Engineer: The target is a Pseudomonadota SH3 domain-containing protein, or possibly one domain of it: MHYIFPDGTFVIATKSYQRFYDDPIVLKAGEAALPIGGKETDIEGWLWCRGDDGREGWVPESWLRQDGSRRIAIRDYNAIELSVASGDRLALIFSEGGYLFCRSREGETGWLPDGIMRLDAGN

The starting nanobody is: EVQLVESGGGLVQTGGSLRLSCTASGSISSFNYMGWYRQVPGTQYELVAGIFSSGYTSYEDSVKGRFTISRDNAKNTLYLQMNSLKPEDTGMYYCAGRKYPLSLGSWGQGTQVTVSS

Predicted complex (target, then binder):
């Protein structure tokens, strides 16, 4: 499920998290993504895809429309993740399928797992 | 559960070479991404090099041109060839792989690389 949060919504990391990869797939609306995973590597609502430039990553299936064997992004997407230390506070922008898209204090945006984040009770 | 074991670390002089290996207890072909990470104790982990399932690779800027990541799915092994080593490459090197989005992944226990001046 995709949820958008009001401006001023924050989360706090309860554990550290190290982003796993640099330079993953980035798509603009209208760009193609080719699903290249198998059912062992895909999970409900997320497809492992390759873009035209060879970069790969997990893409929300609901952000793609079918075009033959290809999928076409219906909105801009960046698979980049953030790294956080326990106690870090980030702006929460939206969630998708149990994963959070956040903005750091430095202005960087990216994905974080929701299982290590809690809503900031002071917001 | 796939276990990863690193080997090939050691003491080497500046300018030398090492080849790290990461051997899996099972198939690595199911990992969408594998990488090498390094840490000096008391610091954060640094992603050194990564390889995607299609063979696309990425490198941290300070190792580009000196390090080469590769994987051999038939041998269930990930490699890191490290050339032109510098003292700042010293650290514990970990192999890791991930098959699900935003998972913590599977990690080895590390192999020490020490580069003397």
């Amino acid at each position: 499920m995709h949820y958008i949060f009001p401006d001023g919504t924050f989360v706090i990391a309860t554990k550290s998290y190290q982003r796993f990869y640099d330079d993953p797939i980035v798509l603009k609306a209208g760009e193609a993504a080719l699903p290249i995973g198998g059912k062992e590597t895909d999970i409900e609502g997320w497809l492992w895809c390759r873009g035209d430039d060879g970069r790969e990553g997990w893409v929300p299936e609901s952000w793609l429309r079918q075009d033959g064997s290809r999928r076409i992004a219906i909105r801009d997407y960046n698979a980049i993740e953030l790294s956080v230390a326990s106690g870090d506070r980030l702006a929460l922008i939206f969630s998708e399928g149990g994963y959070l898209f956040c903005r750091s204090r430095e202005g960087e945006t990216g994905w974080l797992p929701d299982g290590i984040m809690r809503l900031d009770a002071g917001n | 559960e796939v276990q990863l074991v690193e080997s090939g670390g050691g003491l080497v002089q500046t300018g030398g070479s090492l080849r790290l290996s990461c051997t899996a207890s099972g198939s690595i072909s199911s990992f969408n991404y594998m990488g090498w990470y390094r840490q000096v104790p008391g610091t954060q982990y640094e992603l050194v090099a990564g390889i995607f399932s299609s063979g696309y690779t990425s490198y941290e800027d300070s190792v580009k041109g000196r390090f080469t990541i590769s994987r051999d799915n038939a041998k269930n092994t990930l490699y890191l060839q490290m050339n032109s080593l510098k003292p700042e490459d010293t650290g514990m090197y970990y192999c890791a792989g991930r098959k699900y989005p935003l998972s913590l992944g599977s990690w080895g226990q590390g192999t020490q690389v020490t580069v003397s001046s």

Where does it sit?

Analyst: On a site combining the target's aromatic F20, Y21, W48, W58 and Y99 with acidic residues such as D23 and E56. The binder's CDR1 and framework cover F20 and Y21, CDR2 hydrogen-bonds to D23 and E56, and CDR3 reaches I43, E81 and Y99. Numbering is sequential along each chain. All structures and binding effects here are computed, not measured.

Engineer: Each variant is compared with the parent, the best design so far. What does Y33F+F52E+G55K+P101R do?

Analyst: It is predicted to bind far worse, with no reliable pose. The parent's F52 rests on target Y21, P24, W48 and E56, where glutamate could bring charge repulsion, but four simultaneous changes obscure the cause.

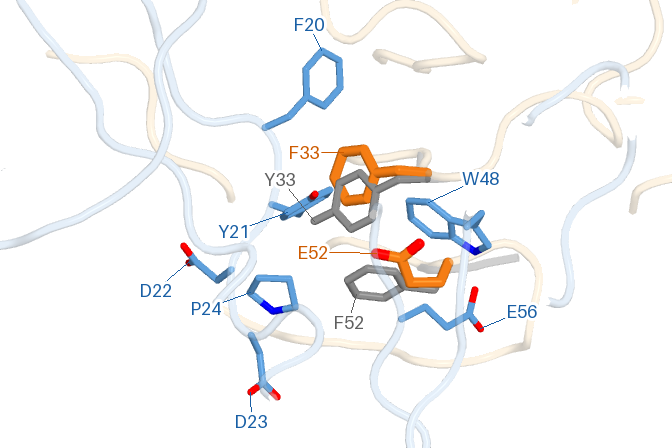
F52E and Y33F overlaid on the parent's pose near target F20, Y21, W48 and E56, with old side chains gray, new ones orange and target residues blue. The close-ups each come from a single predicted structure, whose polar contacts are dashed; the text goes by what most predictions agree on, which may be fewer bonds.

Engineer: And R98G, in CDR3?

Analyst: The modelled interaction gets much weaker, and placement becomes uncertain. Arginine hydrogen-bonds to target Y17, lies against F20 and forms a salt bridge with E81. Glycine has no side chain for those jobs and may also loosen the loop.

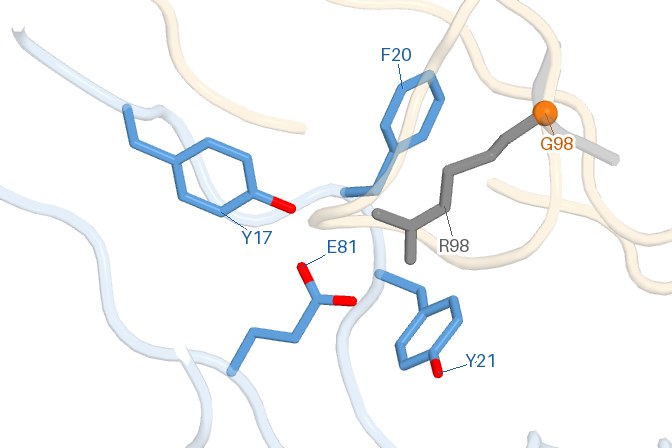
R98G overlaid on the parent's pose near target Y17, F20 and E81.

Engineer: How about N32L+S103K?

Analyst: The predicted effect is positive, making this the parent. In CDR1, leucine gives up asparagine's contact with target T41 but keeps W48 and W58, whose rings plausibly suit a nonpolar neighbor. Binder K103 makes no lasting contact, though neither change is tested alone.

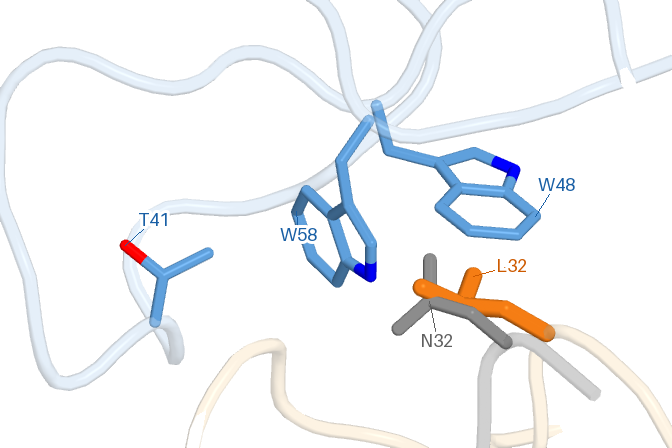
N32L beside target T41, W48 and W58.

Engineer: What about F52D+S53D+Y56H+P101T?

Analyst: Predicted binding is much worse, without a dependable pose. Two aspartates enter CDR2, which faces target D23 and E56, so repulsion is plausible. The binder also gives up Y56, which bonds to D23, and P101, which rests on W58.

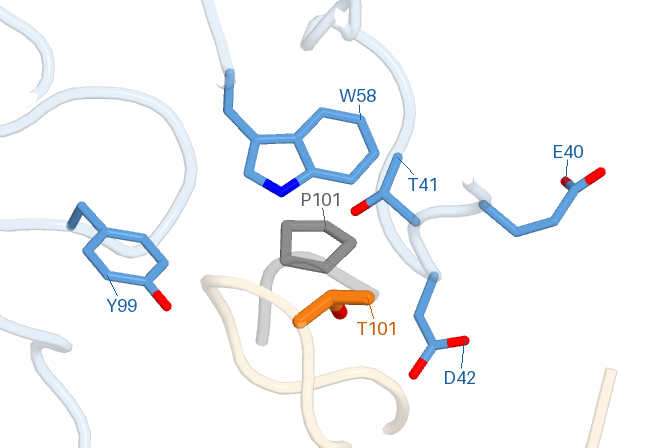
P101T near target T41, D42, W58 and Y99.

Engineer: Next is F52A+Y100R+P101M+L102K.

Analyst: This variant is predicted to bind more tightly and becomes the parent. Of phenylalanine's target contacts, alanine retains only E56, but CDR3 gains elsewhere. Binder R100 shifts from target E40 to D42, M101 spreads across I43, W46, W58 and Y99, and K102 forms a salt bridge with D114. Both M101 and K102 bond to D42 through their backbones. Together, these may outweigh the lost ring.

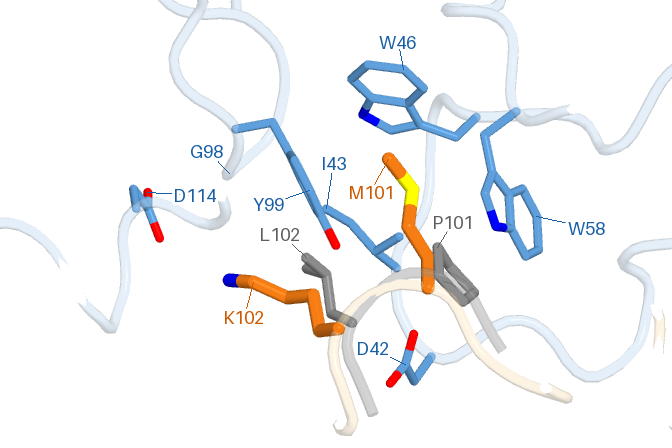
P101M and L102K among target D42, I43, W46, W58, Y99 and D114.

Engineer: What happens with Y33R, in CDR1?

Analyst: The predicted effect is strongly negative, and no convincing pose emerges. Tyrosine nestles against target F20, Y21 and W48 and bonds to the D22 backbone. A flexible, charged arginine probably fills this aromatic niche poorly.

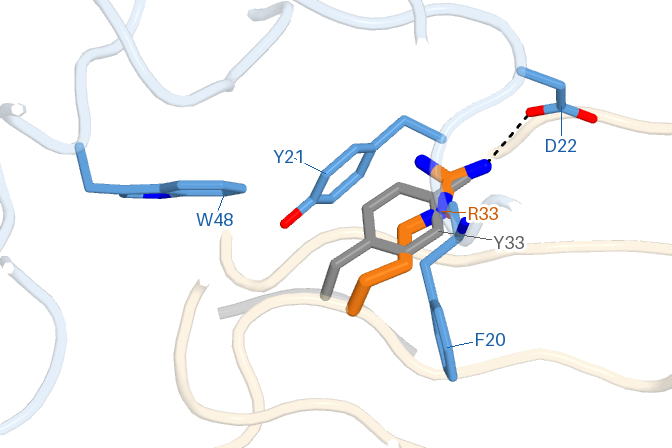
Y33R beside target F20, Y21, D22 and W48.

Engineer: And S54D+K99Y+K102E+G105R?

Analyst: It is predicted to bind far more weakly, with its position unresolved. Binder S54 bonds to target E56, and K102 pairs with D114, so both new acids could face like charges. The other two positions make little or no contact in the parent, but cannot be cleared.

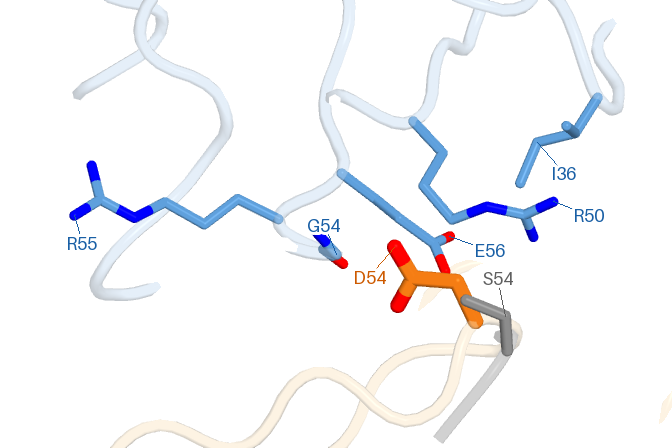
S54D overlaid on the parent's pose near target R50, R55 and E56.

Engineer: How does S53G+M101I+K102R+G105L fare?

Analyst: Much worse in predicted binding, again without a trustworthy pose. Glycine removes the hydroxyl that bonds to target E56, while branched isoleucine may fit differently from methionine against I43 and W58. Arginine preserves the charge at binder position 102. No single cause can be assigned.

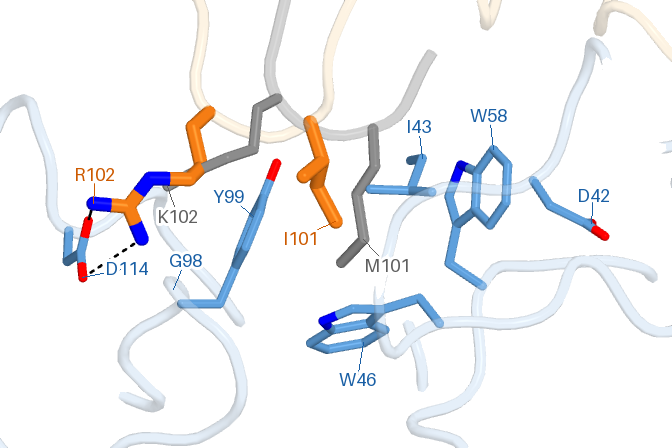
M101I and K102R near target D42, I43, W58 and D114.

Engineer: What about R98Q?

Analyst: The modelled interaction gets weaker. Glutamine still touches target F20 but loses arginine's salt bridge with E81 and hydrogen bonds to Y17 and Y99. A shorter, neutral side chain apparently offers nothing in exchange.

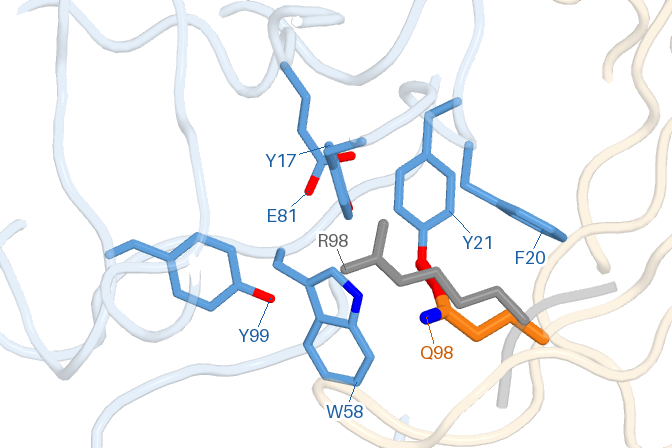
R98Q beside target Y17, F20, E81 and Y99.

Engineer: And S53R, in CDR2?

Analyst: Predicted binding is essentially unchanged, so the parent stays. Serine's bonds to target E56 give way to one between arginine and the I36 backbone, which looks like an even trade.

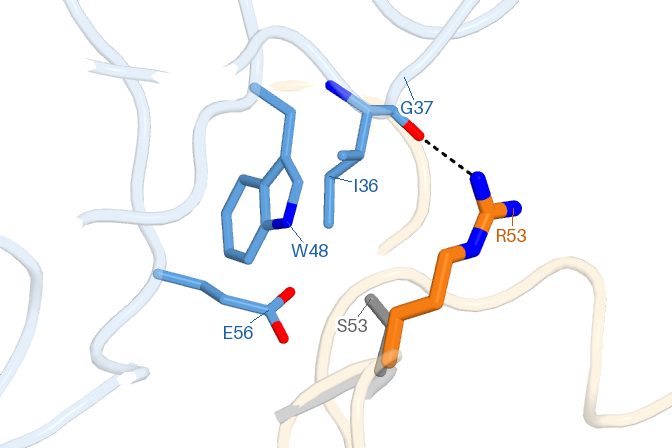
S53R near target I36, W48 and E56.

Engineer: What does S58N+R98Q+M101P+K102L give?

Analyst: A large negative predicted effect. Binder N58 touches target D23 instead of bonding to the D22 backbone, and Q98 again loses E81. Binder P101 and L102 recover their starting contacts, including Y99, but surrender the links to D42 and D114. Since R98Q alone costs less, the other changes probably add to the loss.

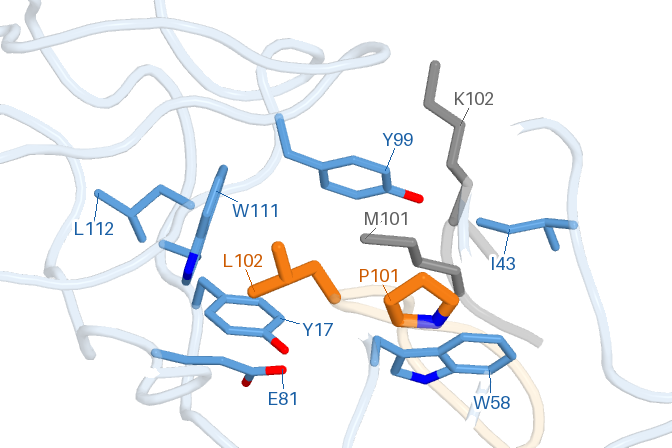
K102L and M101P near target I43, W58, Y99 and W111, with the old binder overlaid on the new pose.

Engineer: How about R100T, in CDR3?

Analyst: It is predicted to bind better and is carried forward. Arginine merely leans on target D42, whereas threonine sits against T41 and hydrogen-bonds to the E40 and T41 backbone. A short hydroxyl side chain seems to suit this loop better than a positive charge, despite the nearby acids.

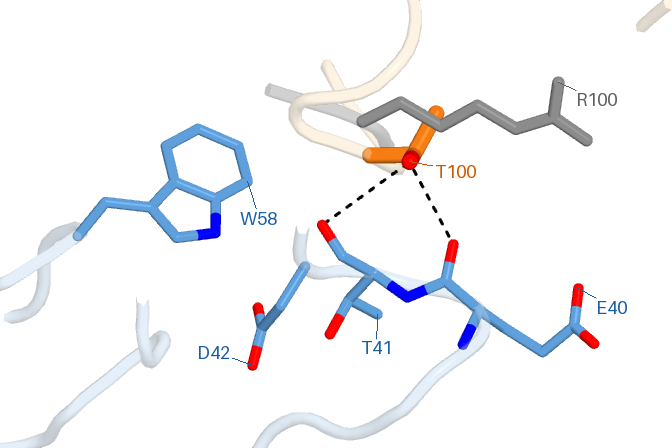
R100T beside target E40, T41 and D42.

Engineer: And L32H?

Analyst: The modelled interaction weakens sharply. Histidine keeps leucine's present contacts with target T41, W48 and W58, and even adds a hydrogen bond to T41. However, binder T100 loses its bond to target E40, and S54 its bond to G54, while other bonds form. Burying a polar ring may be costly, but the contacts do not explain so large a drop.

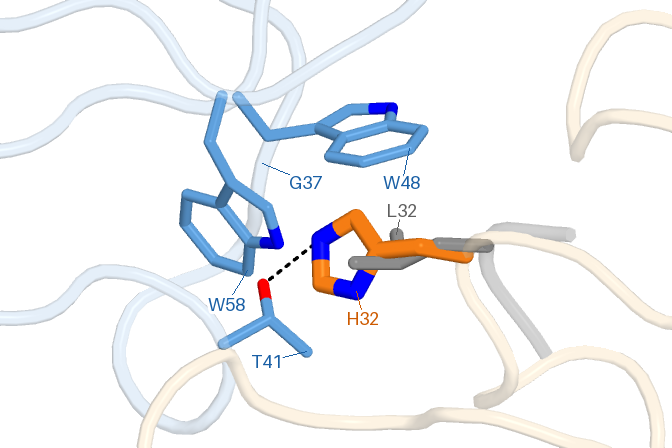
L32H beside target T41, W48 and W58.

Engineer: What about L32I+T100R?

Analyst: This variant is predicted to bind far worse. Isoleucine touches the same target residues as leucine, but arginine only grazes the E40 loop, forfeiting threonine's hydrogen bonds. Binder S53 also lets go of target E56. Undoing R100T probably contributes, while isoleucine's share is unknown.

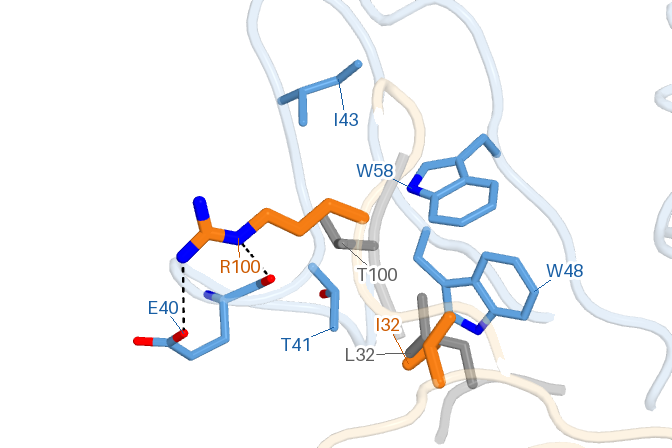
L32I and T100R near target E40, T41, W48 and W58.

Engineer: Then A52F+R98Y+T100S+M101P?

Analyst: The modelled interaction gets stronger, giving a new parent. Binder F52 again covers target Y21, D23, P24 and W48 as well as E56. Binder Y98 abandons the E81 salt bridge, lies against F20, Y21 and W48, and hydrogen-bonds to W58. S100 keeps T41 without threonine's bonds, and P101 keeps I43 and W58 but not W46 or Y99. The added aromatic contact may outweigh these losses.

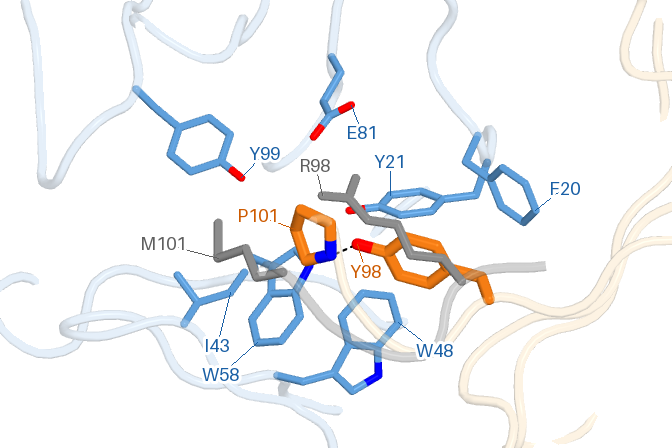
R98Y and M101P among target F20, Y21, I43, W48 and W58.

Engineer: What does Y98R do on its own?

Analyst: Its predicted effect is strongly negative. Arginine regains target E81 and Y99 but loses Y21, W48 and the hydrogen bond to W58. This isolates the tyrosine's value in this parent: filling the aromatic cluster appears to be worth more than the salt bridge.

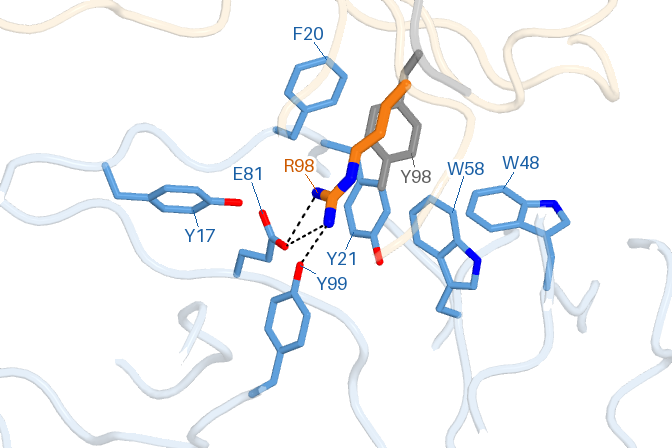
Y98R near target F20, Y21, W48, W58 and E81.

Engineer: And F52R+Y98Q+S100Y+K102F?

Analyst: It is predicted to bind much more weakly, and no pose is credible. The binder loses two rings that contact target Y21 and W48, and gains bulk beside T41 and D42. Either could matter.

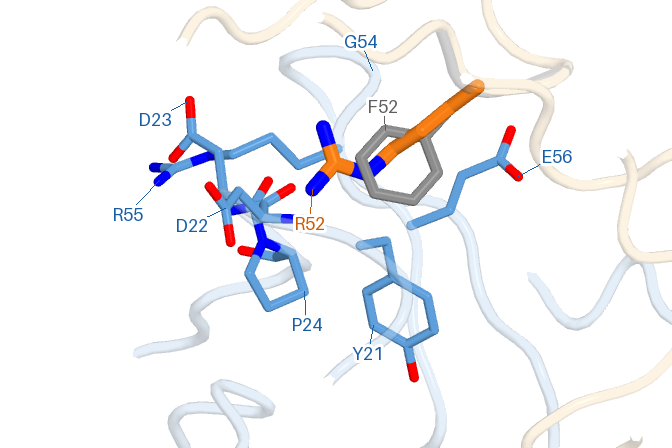
F52R overlaid on the parent's pose near target Y21, D23, P24 and E56.

Engineer: Which design comes out best overall?

Analyst: The one produced by A52F+R98Y+T100S+M101P: EVQLVESGGGLVQTGGSLRLSCTASGSISSFLYMGWYRQVPGTQYELVAGIFSSGYTSYEDSVKGRFTISRDNAKNTLYLQMNSLKPEDTGMYYCAGYKSPKKLGSWGQGTQVTVSS

It differs from the start by N32L+R98Y+Y100S+L102K+S103K and is predicted to bind far better, with a confidently modelled interface.

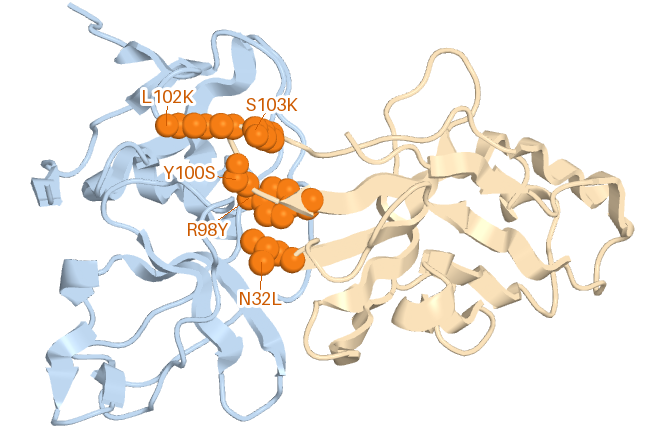
The final complex, with the target pale blue, the binder pale orange and side chains that differ from the start as orange spheres.

Engineer: So what does this target want from a binder?

Analyst: The predictions favor covering its aromatic cluster of F20, Y21, W48 and W58. On the binder, that means tyrosine at 33 and 98 and leucine at 32, supported by framework Y37, L47 and W107. F52 and P101 extend the nonpolar surface, although alanine and methionine are tolerated there in combination.

Around that core, the predictions favor hydroxyl groups: binder S54 and Y56 near target E56 and D23, and a small threonine or serine at 100 against T41. Position 53 accepts serine or arginine.

The changes to avoid are arginine at 33, histidine at 32, and glycine, glutamine or a return to arginine at 98. Acids in CDR2 also look unfavorable, though they appear only alongside other changes. Despite the site's many acidic residues, the predictions favor close aromatic fit and short hydrogen-bonding side chains over simply adding positive charge.